# Mutating a nanobody against AN1-type zinc finger protein 1-like

The target was AN1-type zinc finger protein 1-like from Neognathae, possibly a single domain of it.

Target sequence: TERIYFQVFLPKGNKEKSKPMFFCSKWSIGKVVDFAASIASLKNDNNKSTSQKLRLCHTASGEALPFEHTLETWLSDKAYPLYNGGNIILEYLDNDVLFIEDTESYFS

Starting nanobody, numbered sequentially along the chain: QVQLQESGGGLVQAGGSLRLSCAASGNIDSDYFMGWYRQAPGKEREFVAGIFDDDTLYADSVKGRFTISRDNAKNTVYLQMNSLKPEDTAVYYCAAIDYDTAEFYWGQGTQVTVSS

Predicted complex (target, then binder):
């Protein structure tokens, strides 16, 4: 089992800024989000008809990772690879929003 | 299927200690993330601590006071709770998360009550 470690930056306004977590590389992004939400005790209504979804977003591009991709797909991405031990952002986004404009504010 | 049975809850004074146990049965092995969650009256269930192999995770509110450990020979996970506070009062649930599928399995819960 390939274990991937991230420092997961949590939605703005959360008491905790970030938490270290680990995941299976073969999980879908949707499963990664579900697990991370449980560890951070975040409300996760992604399986419901809501105006927002909890999304996993890349720190460099701000892009929300598609739920159906696997984590290992992004580890091998040519343009914006994720790195074991790196950072990633977990945030609520409106359904029609596919990226975060200001990723740097999560690190301060 | 995985079945989980918690034990060790009870009434304790603030500053005291309790040790919770979660016995796991069924097809369980080292590929499960084992965790403790708790739910106080009128609140949502929250994460407390988890363990997978040698890796552990803790909620900030319990870090330094609670310790999770695992005895693979007994298929049992422990939560050592020290320096207990009234805000630790809750039903504590054991959870097993299948690391391949990310499916959750839950115990029935054990009550912990911390009096001032």
């Amino acid at each position: 089992t390939e274990r991937i470690y991230f420092q997961v930056f949590l939605p703005k306004g959360n008491k905790e800024k970030s938490k270290p977590m680990f995941f299976c590389s073969k999980w879908s992004i949707g499963k990664v989000v579900d697990f991370a939400a449980s560890i951070a005790s975040l409300k996760n209504d992604n399986n419901k008809s809501t105006s927002q979804k909890l999304r996993l977003c890349h720190t460099a591009s701000g892009e929300a990772l598609p739920f159906e991709h696997t984590l290992e797909t992004w580890l091998s991405d040519k343009a914006y690879p994720l790195y074991n031990g790196g950072n990633i952002i977990l945030e609520y986004l409106d359904n029609d929003v596919l990226f975060i404009e200001d990723t740097e504010s999560y690190f301060s | 299927q995985v079945q989980l049975q918690e034990s060790g809850g009870g009434l304790v004074q603030a500053g005291g200690s309790l040790r919770l146990s979660c016995a796991a049965s069924g097809n369980i092995d080292s590929d499960y993330f084992m965790g403790w969650y708790r739910q106080a009256p009128g609140k949502e269930r929250e994460f407390v601590a988890g363990i997978f192999d040698d890796d552990t995770l803790y909620a900030d509110s319990v870090k330094g006071r609670f310790t999770i450990s695992r005895d693979n020979a007994k298929n049992t996970v422990y939560l050592q709770m020290n320096s207990l506070k009234p805000e630790d009062t809750a039903v504590y649930y054991c959870a097993a998360i299948d690391y391949d599928t990310a499916e959750f399995y839950w115990g029935q819960g054990t009550q912990v009550t911390v009096s001032s």

The structures were computed rather than measured, so every effect on binding described here is a prediction.

## 1. D31→S

The binder's D31, in CDR1, had no stable contact with the target. Serine left predicted binding essentially unchanged, and the starting design was retained. S31 found no partner either, although the binder's Y99 picked up a contact with target F35.

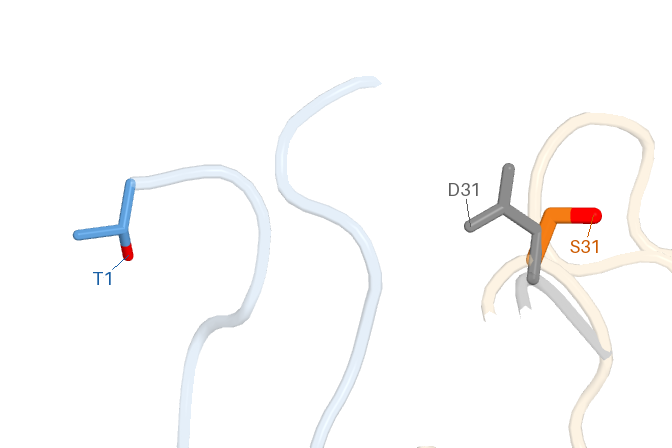
D31→S near target T1, with the old side chain gray, the new one orange and the target residue blue. Each close-up shows one of several predicted models, with close polar atoms joined by dashes; the description keeps to bonds found in a majority of the models.

## 2. D31→N and I97→V

This variant changed the unengaged D31 together with I97 in CDR3, which rested against target F35. It was predicted to bind more tightly and became the best design so far. N31 only grazed target T1, V97 only grazed F35, and the binder's Y99 lost a hydrogen bond to the backbone of target F23. These contacts did not explain the gain, and neither mutation could be credited alone.

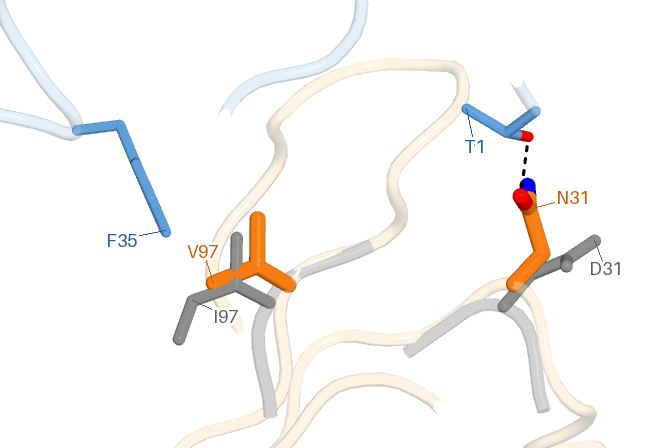
D31→N and I97→V with target T1 and F35.

## 3. D55→M and F104→H

D55 in CDR2 formed a salt bridge with target R3, hydrogen-bonded to Y5 and lay against Y5 and F22. F104 in CDR3 touched the target's helical S38. Predicted binding was far weaker, and the pair was dropped. The nanobody could no longer be placed reliably on the target. Losing the aspartate's polar interactions may have contributed, but the histidine's share was unknown.

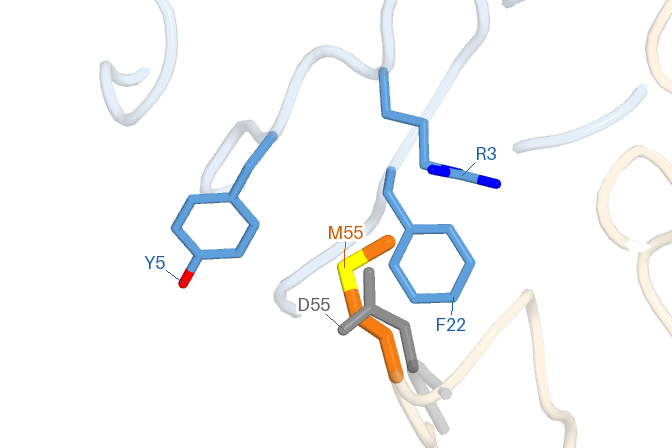
D55→M with target R3, Y5 and F22.

## 4. F52→L

F52 in CDR2 leaned on the target's strand residues R3 and F22, with a backbone hydrogen bond to R3. Leucine was predicted to stabilize the complex and was carried forward. It kept both packing partners without the hydrogen bond, suggesting that a smaller aliphatic group fitted here more comfortably than a ring.

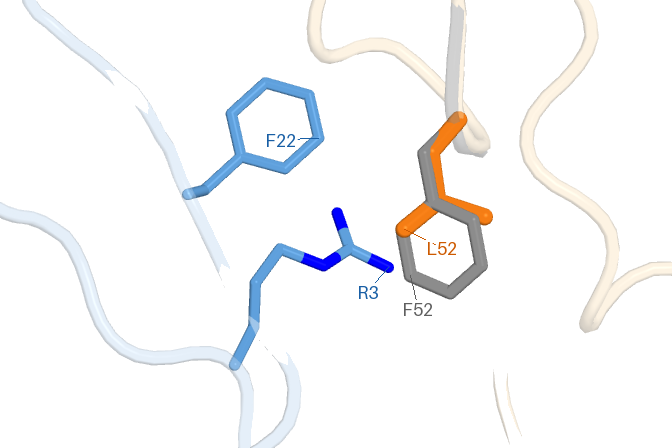
F52→L with target R3 and F22.

## 5. T101→Y

T101 in CDR3 made a backbone hydrogen bond to target K31. The tyrosine variant was predicted to bind worse and was set aside. That bond survived, and the binder's framework E44 gained a salt bridge with target K43. Meanwhile, binder Y99 regained its bond to the target's F23 backbone but left F35, so the bulky ring may have shifted the loop unfavorably.

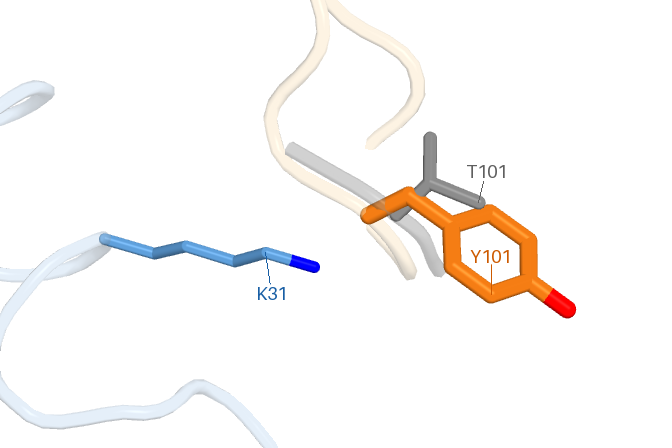
T101→Y with target K31.

## 6. D53→Y

D53 in CDR2 was salt-bridged to target R3. Tyrosine was predicted to destabilize the complex, so aspartate stayed. Y53 lay against R3 but could not pair with its charge. Binder Y99 also came to touch R3 and bond to the target's F23 backbone, while losing F35. Either the missing charge or this rearrangement could have been responsible.

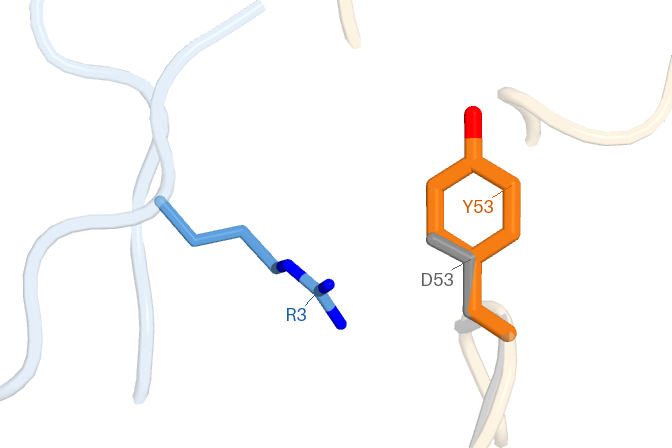
D53→Y with target R3.

## 7. F104→L

The ring of the binder's F104 sat against target S38. With leucine, predicted binding was weaker, and the mutation was not kept. L104 made no lasting contact, and binder V97 and Y99 both came away from target F35. Phenylalanine probably supplied the reach needed to meet the helix and helped support neighboring CDR3 packing.

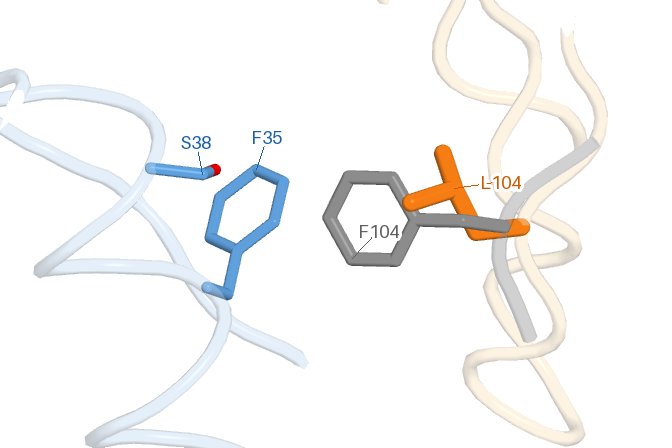
F104→L with target F35 and S38.

## 8. D53→E

This mutation lengthened the binder's D53, which paired with target R3, by a methylene group. The variant was predicted to bind about as well as the best design so far, which stayed in place. Glutamate preserved the salt bridge, presumably because the flexible arginine could accommodate either acid.

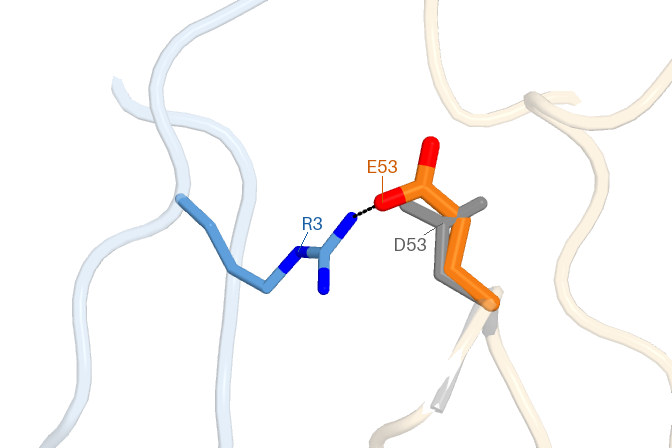
D53→E with target R3.

## 9. T101→D

The binder's T101, with its backbone hydrogen bond to target K31, was given a negative charge. The variant was predicted to bind more weakly, and threonine was retained. The backbone bond persisted, but no salt bridge formed with the lysine. The contacts offered no explanation, though an unpaired carboxylate can be costly to desolvate.

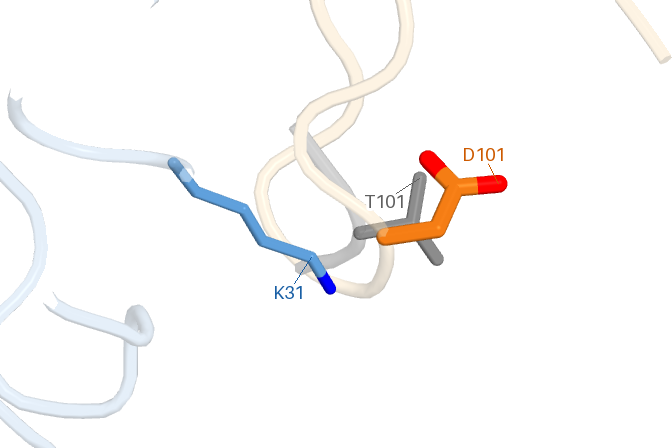
T101→D with target K31.

## 10. A102→V

A102 in CDR3 nestled against target W27 and K31. Valine made little difference to predicted binding and was not adopted. It kept those partners and reached target F35, but binder V97 lost its own contact with that ring. The extra bulk apparently just redistributed the packing.

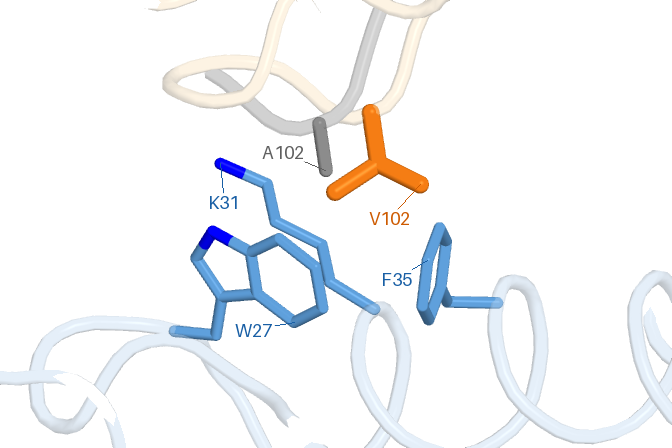
A102→V with target W27, K31 and F35.

## 11. Y99→F

In the best design so far, Y99 in CDR3 contacted target F23, C24, W27 and F35. It also hydrogen-bonded to the target's F22 backbone and made a backbone hydrogen bond to W27. Removing its hydroxyl was predicted to stabilize the complex, and F99 was carried forward.

The ring kept its neighbors and added packing against F22, while the W27 bond remained. The bond to F22 disappeared, as did the salt bridge between binder D53 and target R3. In this largely aromatic site, burying the hydroxyl probably cost more than its hydrogen bond returned.

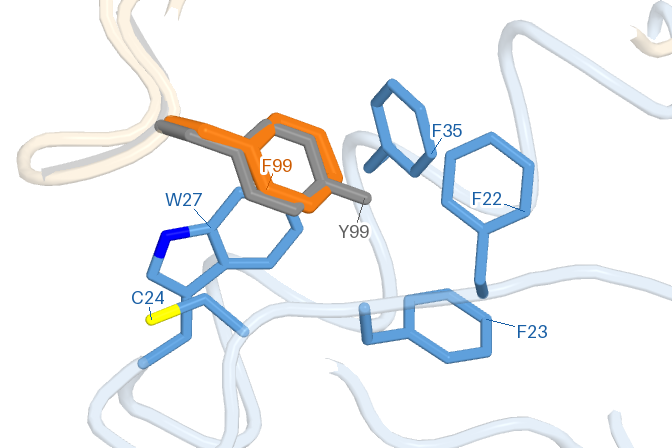
Y99→F with target F22, F23, C24, W27 and F35.

## 12. F99→R

The binder's F99 sat among target F22, F23, C24, W27 and F35. With arginine there, the nanobody was predicted to bind far worse, and phenylalanine stayed. No dependable bound arrangement emerged. A charged guanidinium group was probably a poor match for so nonpolar a site.

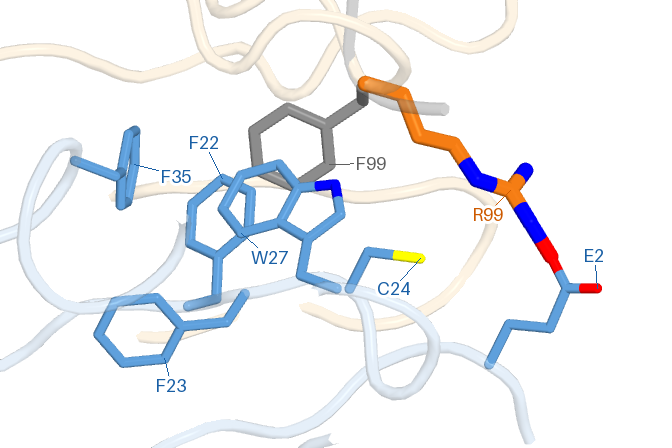
F99→R with target E2, F22, F23, C24, W27 and F35.

## 13. Y58→F and V97→I

Y58 in CDR2 brushed target K19, while V97 in CDR3 now rested on target F35. Predicted binding was about the same, and neither mutation was kept. F58 made a backbone hydrogen bond to K19, I97 only skimmed F35, and binder D53 recovered its salt bridge with target R3. The mutations may each have been neutral or may have offset one another.

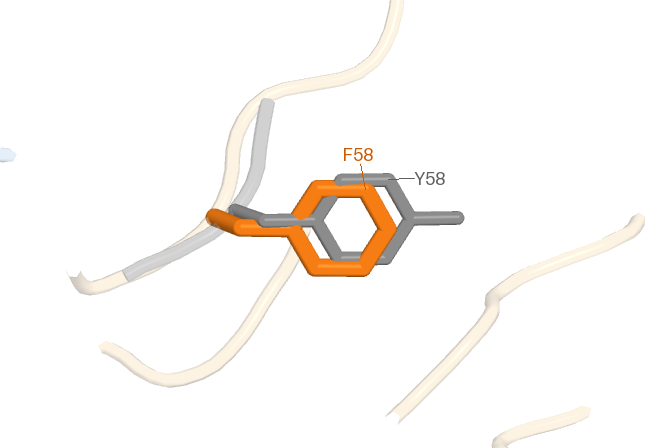
Y58→F, with no target residue close enough to be drawn.

## 14. L52→I

The binder's L52 lay against target R3 and F22. Its isomer was predicted to bind comparably, so leucine remained. I52 touched the same residues, and binder D53 again paired with R3, while binder F99 lost touch with target C24. The site seemed to accept either branching pattern in a hydrophobic side chain of this size.

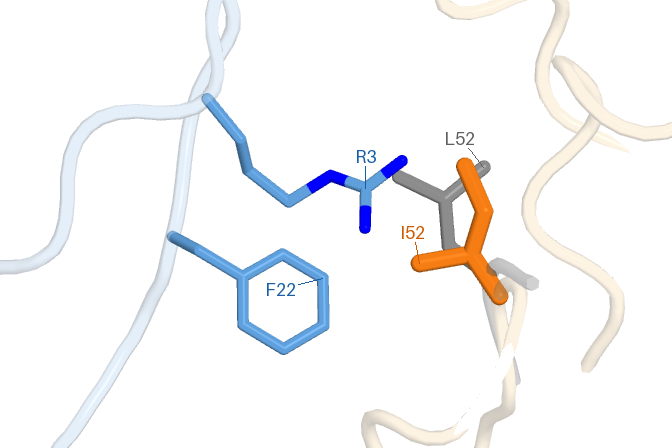
L52→I with target R3 and F22.

## 15. D55→V

The binder's D55 made polar bonds with target R3 and Y5 and packed against Y5 and F22. Valine was predicted to destabilize the complex and was discarded. Only the F22 contact remained, which suggested that the carboxylate mattered for engaging the strand carrying R3 and Y5.

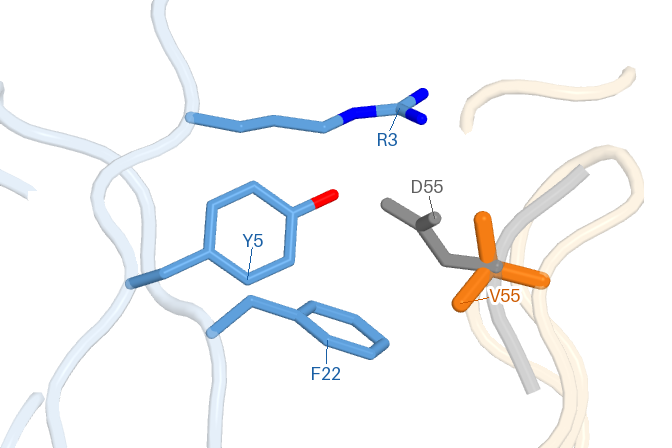
D55→V with target R3, Y5 and F22.

## 16. N31→S and L52→Q

By now the binder's N31 hydrogen-bonded to target T1, and its L52 still contacted target R3 and F22. Together the mutations made predicted binding far weaker, and both were dropped. S31 lost T1, whereas Q52 kept its neighbors and added a hydrogen bond to R3, and binder D53 regained its salt bridge. The contacts alone hardly accounted for so large a loss. A polar amide against F22 may have been costly, but its effect could not be separated from the serine's.

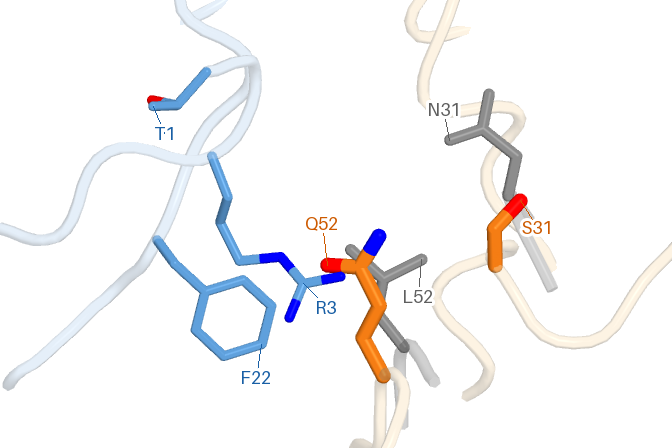
N31→S and L52→Q with target T1, R3 and F22.

## 17. F33→V and A102→L

F33 in CDR1 spanned target F22, F35 and I39, and A102 in CDR3 touched target W27 and K31. This variant was predicted to bind far more weakly and was not retained. Its placement was too uncertain for contacts to be read. Valine may have left a hydrophobic gap, leucine may have crowded its neighbors, or both.

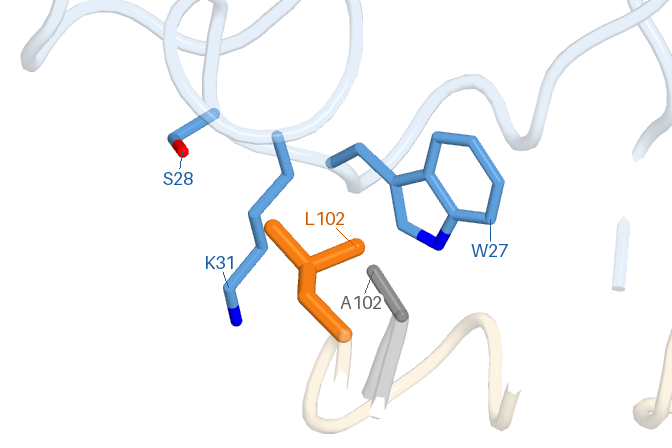
A102→L laid onto the earlier design's pose, with target W27, S28 and K31.

## The best design and what the target wants

Variant 11, carrying D31→N, F52→L, I97→V and Y99→F, was the best overall. It was predicted to bind far better than the start, with a confidently modeled interface.

Final sequence: QVQLQESGGGLVQAGGSLRLSCAASGNIDSNYFMGWYRQAPGKEREFVAGILDDDTLYADSVKGRFTISRDNAKNTVYLQMNSLKPEDTAVYYCAAVDFDTAEFYWGQGTQVTVSS

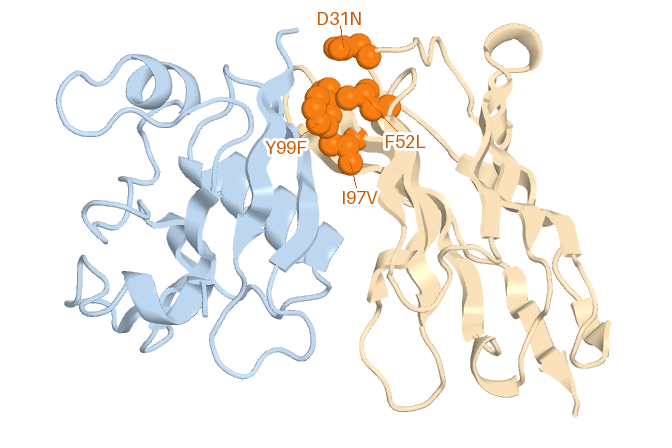
The final complex, with the target pale blue, the binder pale orange and the side chains that differ from the start as orange spheres.

The predictions favored nonpolar coverage of the target's F22, W27, F35 and I39. On the binder, that meant phenylalanine at 99 and leucine or isoleucine at 52, with phenylalanine at 104 to reach target S38. Alanine or valine suited binder position 102. The binder's F33, F47, L57 and V97 completed the hydrophobic surface, and its Y37 hydrogen-bonded to S38, though none of these was tested alone.

Among the binder's polar positions, the predictions favored aspartate at 55 to engage target R3 and Y5, and threonine at 101. Either acid served at 53, although the final design lacked that salt bridge. Asparagine at 31 reached target T1, but its contribution was never isolated.

The binder changes to avoid, by these predictions, were a hydroxyl or especially a positive charge at 99, loss of the acid at 55, tyrosine at 53, tyrosine or aspartate at 101, and leucine at 104. Glutamine at 52, valine at 33 and leucine at 102 were also suspect, though each was seen only alongside another mutation.